Biochemist: The target is the phage gp6-like head-tail connector protein from an uncultured archaeon, possibly just one domain of it: MATIFNTPQDVERAIAVIEWSRQYMEMNQAHISKIEYVQASLLLLRRAAGTTADLPEDRAQLVASTLKNCIKFHDLNSAEPIDPAWVSSLPALQGVRADWF

The starting nanobody, numbered sequentially along its chain, is: DVQLVESGGGLVQAGGSLRLSCAASGFTLSKYLTYWGRQAPGKGREWVSGISWYAGLKAYASSVKGRFTISRDNAKNTLYLQMNNLKPEDTALYYCVKREWIDDADRNTYEDIDYWGQGTQVTVSS

Predicted structure:
């Protein structure tokens, strides 16, 4: 089991960030090849809402990869970036490759 | 009992502005992902803009980005869409939508359930 998040509120924020990417993809018919990863990550995190989302290692890797890529995607397409202090507070993201976009 | 009541539509000249409102009852807007969608005559439904429950993250369709602004007044439980620089292609019935997810443990997936308002008509003349 692996943990990416420090608090249940981090899980809630991660859901919102990944959901933003899902919305954008649906609204703009963009990057549809990534939609399955986005949907799988949302399922895992929504089921873990109210916890810190302790996941099997392969699931944790999927979620970390999805989240980091969705943060990048949001920041490329929005005037206001996701809070960098929050992103830095999640050390499990630091080695994660963000090359979907 | 979930209700979404849209208002503020009308006839407007190209280049003009309108502000749509969606009064929600039976649930707290700020706890759910909420959208504006639209449907032009003879076309499918299209998502226009959404606002998240957390931090108010806002998403826009590329066709409206820079012209439309979504916002939420939590005290009034009301969602807004400010539409500026309107174009004839913006002519549509505009809907307010609440999205809710349901876990489908049997299929190891989830389903989105969307609750739609009745819509408000926006007509943009050239």
């Amino acid at each position: 089991m692996a943990t990416i998040f420090n608090t249940p509120q981090d899980v809630e924020r991660a859901i919102a960030v990944i959901e933003w990417s899902r919305q954008y993809m649906e609204m703009n018919q963009a990057h549809i090849s990534k939609i399955e990863y986005v949907q799988a990550s949302l399922l895992l995190l929504r089921r873990a809402a109210g916890t810190t989302a302790d996941l099997p290692e392969d699931r944790a890797q999927l979620v970390a990869s999805t989240l980091k890529n969705c943060i990048k995607f949001h920041d490329l397409n929005s005037a206001e970036p996701i809070d960098p202090a929050w992103v830095s507070s999640l050390p499990a993201l630091q080695g994660v490759r963000a090359d979907w976009f | 009992d979930v209700q979404l009541v849209e208002s503020g539509g009308g006839l407007v000249q190209a280049g003009g502005s309108l502000r749509l409102s969606c009064a929600a009852s039976g649930f707290t807007l700020s706890k759910y992902l909420t959208y504006w969608g639209r449907q032009a005559p003879g076309k499918g439904r299209e998502w226009v803009s959404g606002i998240s429950w957390y931090a108010g993250l806002k998403a826009y369709a590329s066709s409206v980005k820079g012209r439309f602004t979504i916002s939420r007044d939590n005290a009034k439980n009301t969602l807004y869409l400010q539409m500026n620089n309107l174009k004839p292609e913006d002519t549509a019935l505009y809907y307010c939508v609440k999205r809710e997810w349901i876990d489908d443990a049997d299929r190891n997936t989830y389903e989105d359930i969307d609750y739609w308002g009745q819509g408000t008509q926006v007509t943009v003349s050239s």

Structural biologist: Nothing here is measured in a lab: the structures are computed, and each effect is judged by how a prediction scores the interface.

Biochemist: The first candidate changes the binder's Tyr54 to Ser. How does it fare?

Structural biologist: It is predicted to be strongly deleterious. In the parent sequence, this CDR2 tyrosine hydrogen-bonds to the target's Arg13 and rests against both Arg13 and Ala16. With serine, the binder cannot be placed reliably, so there are no new contacts to read. Serine retains a hydroxyl, but presumably lacks the reach and surface that the ring supplies.

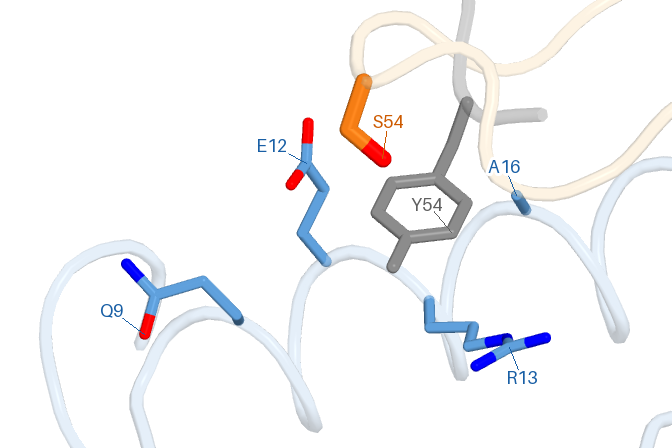
Tyr54 to Ser near the target's Glu12, Arg13 and Ala16, with the old side chain gray, the new one orange and target residues blue. Throughout, dashed lines are the polar contacts of just the one model drawn; the discussion ignores those that don't recur across predictions.

Biochemist: What about the binder's Leu57 to Ile?

Structural biologist: Predicted binding is greatly reduced. Leu57, also in CDR2, lies against a hydrophobic patch made of the target's Val17, Trp20 and Ile82. Isoleucine is just as greasy, yet it yields no trustworthy complex. It branches closer to the backbone, which suggests that shape matters here as well as hydrophobicity.

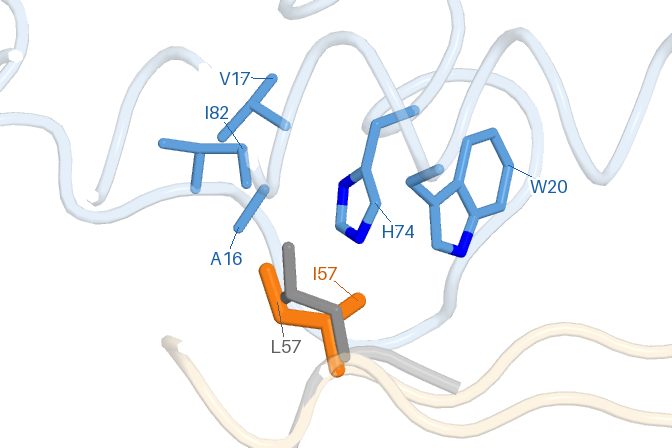
Leu57 to Ile, overlaid on the parent's pose, with the target's Val17, Trp20 and Ile82.

Biochemist: And Leu57 to Pro?

Structural biologist: That candidate is far inferior by the score, and its position on the target is uncertain. Proline probably cannot reach across the same patch, and it constrains the backbone right beside the binder's Lys58, whose main chain hydrogen-bonds to the target's Trp20. Leucine stays.

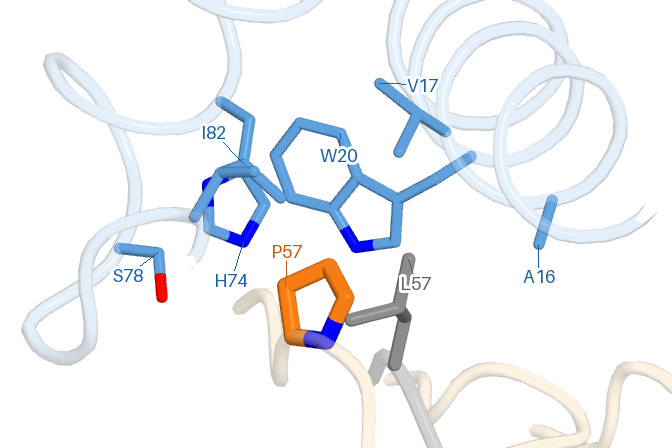
Leu57 to Pro beside the target's Val17, Trp20 and Ile82.

Biochemist: Back at binder position 54, what does Tyr54 to Ala do?

Structural biologist: It is expected to hurt badly, leaving no dependable pose. A methyl group can neither form the hydrogen bond to the target's Arg13 nor cover Arg13 and Ala16 as the ring does. Since a small polar and a small nonpolar residue fare alike, the missing ring is the likely common cause.

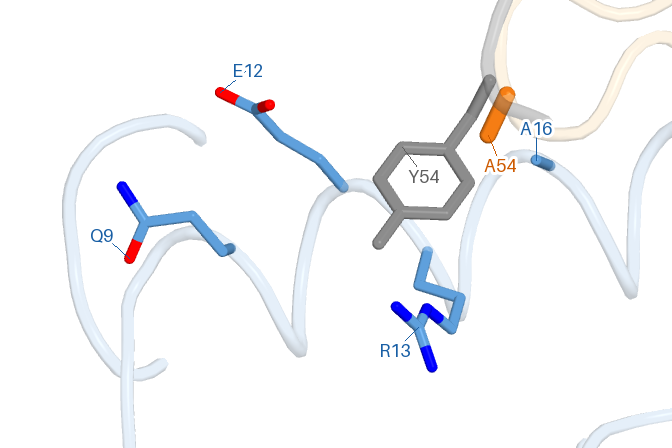
Tyr54 to Ala with the target's Glu12, Arg13 and Ala16.

Biochemist: In the binder's CDR3, how does Asp103 to Ile turn out?

Structural biologist: It is predicted to weaken binding sharply. Asp103 sits against the target's Arg47 and forms a salt bridge with it. Isoleucine offers surface for packing but nothing to pair with a positive charge, which may be why no convincing complex emerges.

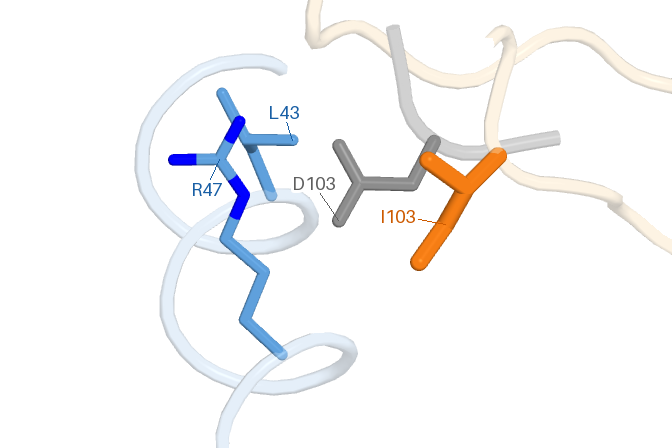
Asp103 to Ile near the target's Leu43 and Arg47.

Biochemist: Suppose the binder's Arg99 becomes Glu.

Structural biologist: Predicted binding is much reduced. This CDR3 arginine has mixed surroundings: it makes a salt bridge with the target's Glu26 but lies close to the like-charged Arg22. Glutamate could in principle suit Arg22, but it would give up the bridge and face Glu26 with a matching charge. No reliable pose results, so I infer that the pairing with Glu26 counts for more.

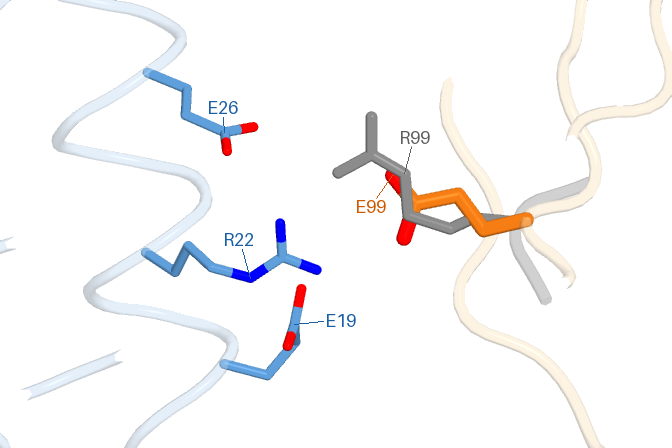
Arg99 to Glu, overlaid on the parent's pose, with the target's Glu19, Arg22 and Glu26.

Biochemist: What happens with the binder's Asp103 to Val?

Structural biologist: This is expected to hurt a great deal, and the docking is again uncertain. Valine is nearer to aspartate in size than isoleucine is, but it is equally unable to form the salt bridge with the target's Arg47. Excess bulk therefore seems an unlikely explanation.

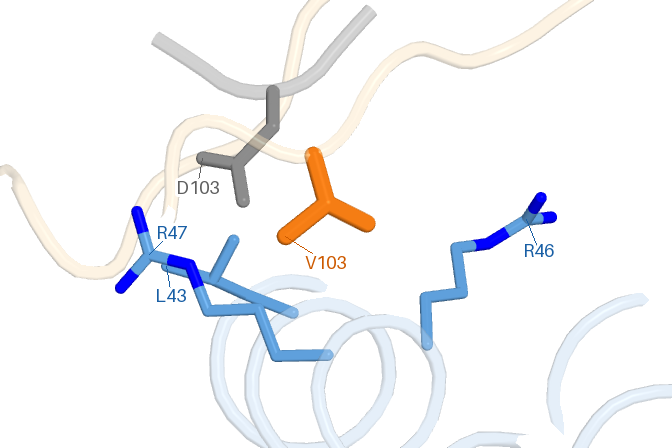
Asp103 to Val, overlaid on the parent's pose, with the target's Leu43, Arg46 and Arg47.

Biochemist: How about exchanging aromatics in the binder, Trp53 to Tyr?

Structural biologist: By the score, it is markedly inferior. Trp53, in CDR2, donates a hydrogen bond to the target's Glu12 and lies over Ile15 and Ala16 on the same helix. Tyrosine also has a ring and a donor, but gives no credible placement. Its ring is smaller and its donor points elsewhere, so it may not manage both jobs at once.

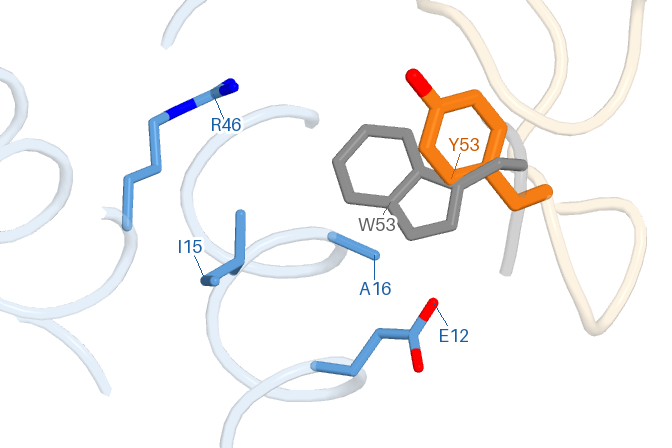
Trp53 to Tyr, overlaid on the parent's pose, with the target's Glu12, Ile15 and Ala16.

Biochemist: Over in the binder's CDR1, what comes of Leu33 to Arg?

Structural biologist: The change is predicted to be highly deleterious. Leu33 nestles against the target's Glu19 and Gln23. An arginine might look like a partner for Glu19, but the prediction finds no settled complex. Polar side chains have carbon stems that can pack against a leucine, and a long, charged replacement may spoil that fit.

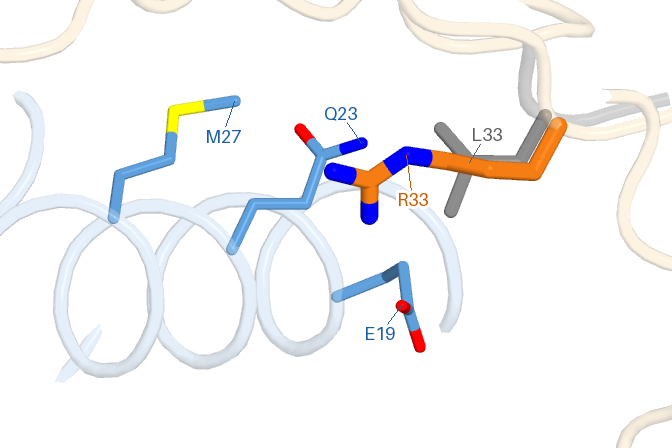
Leu33 to Arg, overlaid on the parent's pose, with the target's Glu19, Gln23 and Met27.

Biochemist: And the binder's Trp53 to Ala?

Structural biologist: It is predicted to weaken binding severely, with no well-defined pose. Alanine removes both the donor for the target's Glu12 and the broad face that covers Ile15 and Ala16. The result cannot tell us which loss matters more.

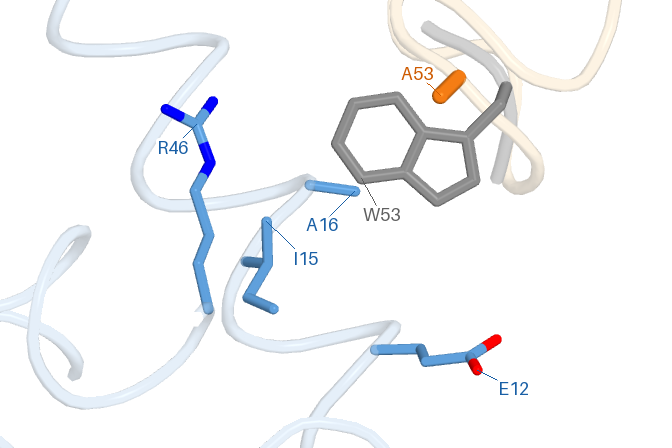
Trp53 to Ala beside the target's Glu12, Ile15 and Ala16.

Biochemist: What does Trp53 to Val give?

Structural biologist: Another large reduction in predicted binding, and another complex too uncertain to interpret. Valine has more hydrophobic surface than alanine, but it is short and cannot hydrogen-bond to the target's Glu12 through its side chain. Together, the replacements point to a need for tryptophan's particular size and shape.

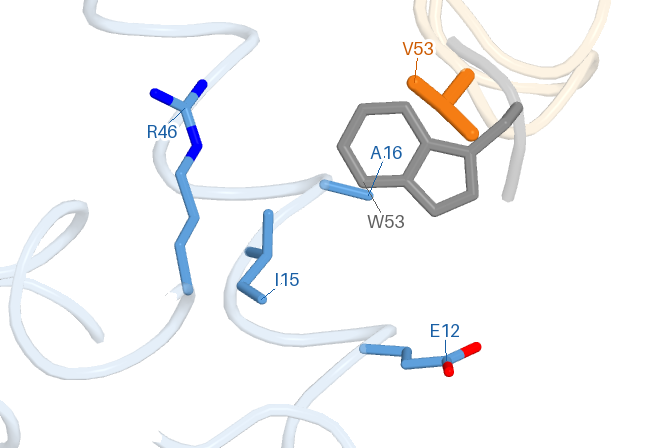
Trp53 to Val with the target's Glu12, Ile15 and Ala16.

Biochemist: The next candidate changes the binder's Asp112 to Glu. What is the prediction?

Structural biologist: It is expected to hurt considerably. Asp112, in CDR3, forms a salt bridge with the target's Arg22. Glutamate preserves the charge and adds only a methylene, yet the binder loses its clear placement. The extra length may misalign the pair, though the contacts alone do not explain so large an effect.

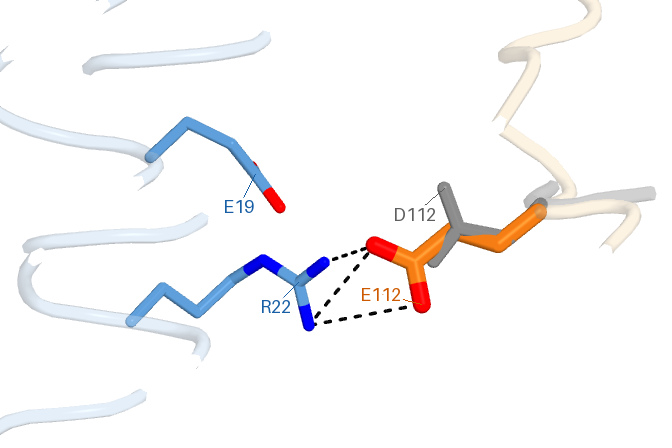
Asp112 to Glu near the target's Glu19 and Arg22.

Biochemist: How does the binder's Arg99 to Lys compare?

Structural biologist: It is far inferior to the parent sequence by the score. Lysine could still attract the target's Glu26, but no dependable pose appears. With glutamate also disfavored, a positive charge alone seems insufficient: the bridge may need arginine's reach and its flat group of hydrogen-bond donors.

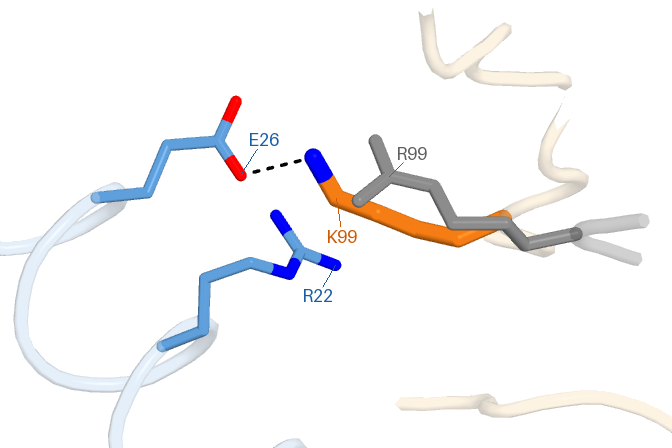
Arg99 to Lys with the target's Arg22 and Glu26.

Biochemist: And the binder's Asp103 to Asn?

Structural biologist: Predicted binding is steeply reduced, and the complex is poorly defined. This is the most informative change at that position, because asparagine keeps roughly the shape and polarity of aspartate while dropping the charge. Alongside isoleucine and valine, it suggests that the target's Arg47 needs a negatively charged partner.

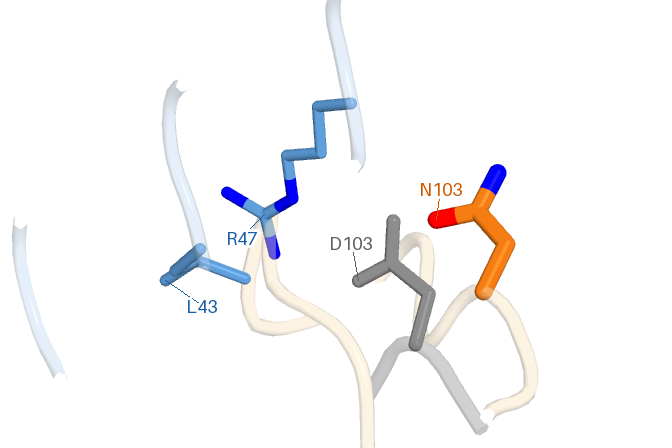
Asp103 to Asn, overlaid on the parent's pose, with the target's Leu43 and Arg47.

Biochemist: What is the effect of the binder's Leu33 to Val?

Structural biologist: It is predicted to be very deleterious, giving no pose to rely on. Valine remains hydrophobic but is shorter, and may fall short of the target's Glu19 and Gln23. With arginine disfavored too, the site seems to select for leucine's dimensions. The parent sequence is still the starting nanobody.

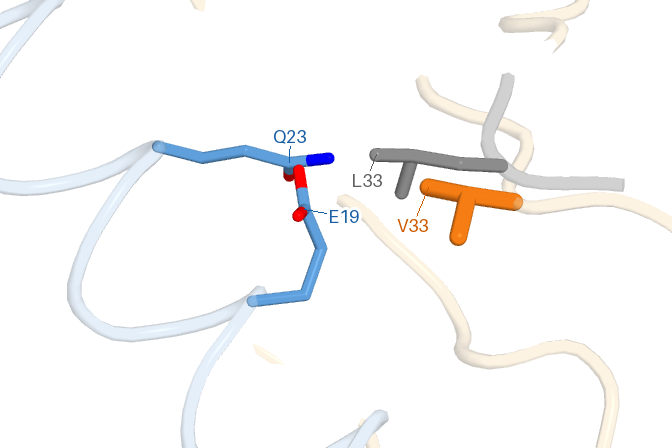
Leu33 to Val beside the target's Glu19 and Gln23.

Biochemist: What about the binder's Ser52 to Thr?

Structural biologist: This is predicted to strengthen binding. Ser52, in CDR2, only grazes the target's Ala16, whereas threonine packs against it properly. It keeps the hydroxyl and adds a methyl group, which plausibly fills a little spare room over the small alanine. Thr52 is carried forward into the parent sequence.

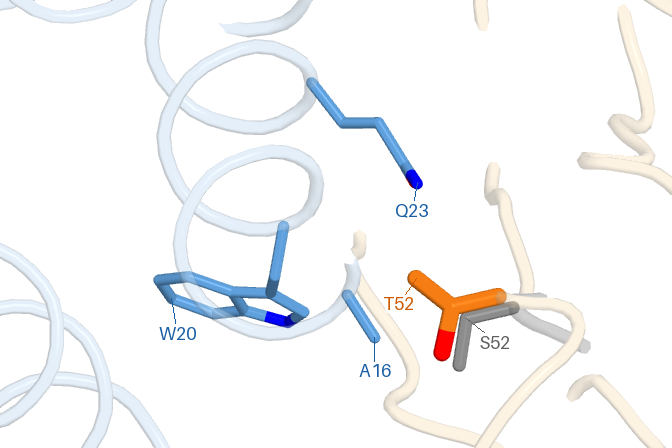
Ser52 to Thr with the target's Ala16, Trp20 and Gln23.

Biochemist: On that parent, how does the binder's Leu33 to Asp do?

Structural biologist: It is expected to hurt substantially, and the binder has no clear position. Aspartate trades leucine's packing on the target's Glu19 and Gln23 for a short, negative side chain that Glu19 would probably repel. Repulsion cannot account for arginine and valine, however, so the loss of leucine's fit is the simplest shared explanation.

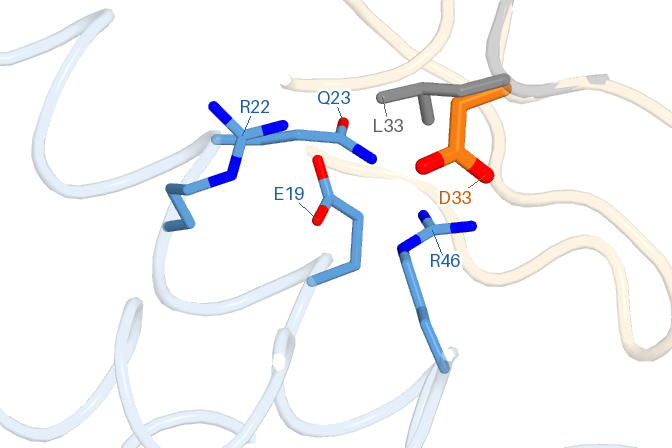
Leu33 to Asp, overlaid on the parent's pose, with the target's Glu19, Arg22 and Gln23.

Biochemist: And Glu100 to Asp in the binder's CDR3?

Structural biologist: That change is predicted to be beneficial, although neither side chain makes a consistent contact with the target. The gains appear elsewhere: the binder's Trp53 now hydrogen-bonds to the backbone of the target's Glu12, Tyr54 packs against the target's Val17, and Tyr110 against its Leu42. The shorter side chain might let the loop and the whole binder settle differently, but the contacts do not reveal a mechanism. Asp100 joins Thr52 in the parent sequence.

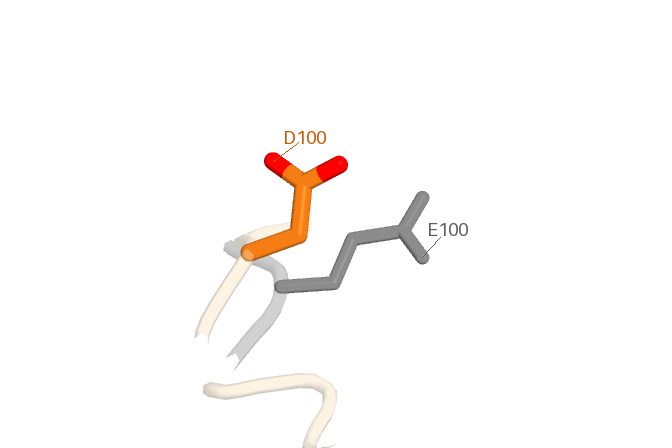
Glu100 to Asp, with no target residue close enough to be drawn.

Biochemist: With both of those in place, what does the binder's Trp53 to Ala do?

Structural biologist: It is inferior by the score, though less dramatically than before, and this time there is a pose to examine. The hydrogen bond to the target's Glu12 backbone and the packing on Ile15 disappear, and alanine merely brushes Ala16. The effects spread: the binder's Tyr35 loses the target's Gln23 and Met27, and Tyr54 loses its packing on Arg13. New contacts, from the binder's Trp47 to Gln23 and from Tyr54 to Glu12, apparently do not compensate. Thr52 and Asp100 may together make the interface more tolerant, but tryptophan stays.

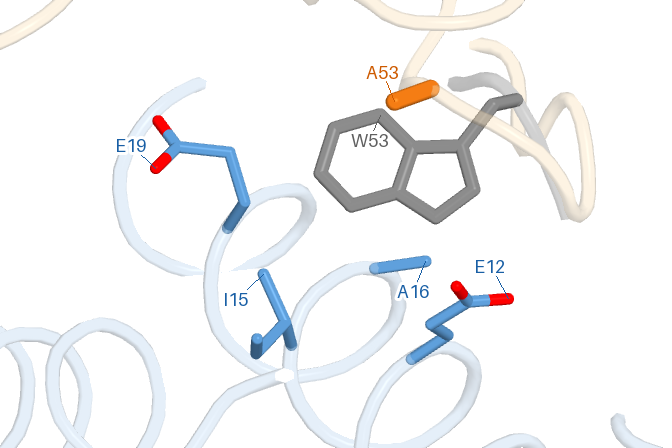
Trp53 to Ala in the updated parent, with the target's Glu12, Ile15, Ala16 and Glu19.

Biochemist: Which design is best overall?

Structural biologist: The one combining Ser52 to Thr with Glu100 to Asp. It is far superior to the start by the score, and its interface is predicted with confidence: DVQLVESGGGLVQAGGSLRLSCAASGFTLSKYLTYWGRQAPGKGREWVSGITWYAGLKAYASSVKGRFTISRDNAKNTLYLQMNNLKPEDTALYYCVKRDWIDDADRNTYEDIDYWGQGTQVTVSS

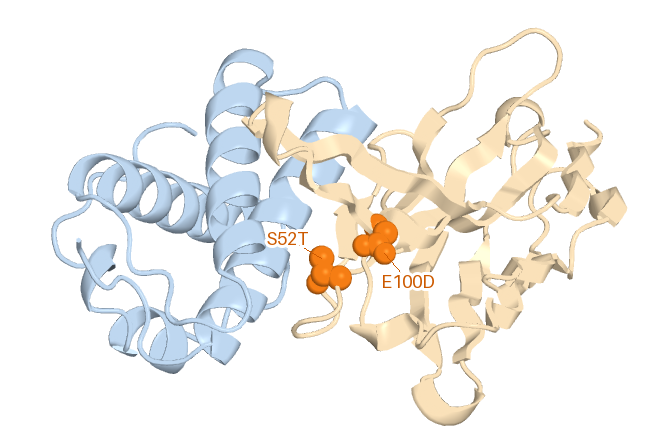
The whole final complex, with the target pale blue, the binder pale orange and the side chains that differ from the start as orange spheres.

Biochemist: So what does this target want from a binder?

Structural biologist: The predictions favor closely fitted side chains along the target helix running from Glu12 to Met27. In CDR2, that means Trp53 over Ile15 and Ala16 with a hydrogen bond to Glu12, Tyr54 across Arg13, Ala16 and Val17, and Thr52 against Ala16 and Trp20. Leu57 meets the target's Val17, Trp20, His74 and Ile82, while Leu33 in CDR1 covers Glu19 and Gln23.

In CDR3, they favor precisely placed charges: Arg99 for the target's Glu26, Asp112 for its Arg22 and Asp103 for its Arg47. Aspartate is also preferred to glutamate at binder position 100, apparently indirectly. Other contacts persist but are untested by any change, including the binder's Tyr35 and Trp47 on Met27, Tyr60 and Ser62 with Asn28, and Trp101 and Tyr110 on the helix bearing Leu43 and Arg46.

The predictions argue against shrinking the CDR2 aromatics, reshaping either leucine, placing a charge at position 33, or neutralizing or reversing a salt-bridge partner. Even Leu to Ile, Arg to Lys and Asp to Glu are costly at the contact positions tried. What they favor is keeping those anchors intact and making small adjustments beside them.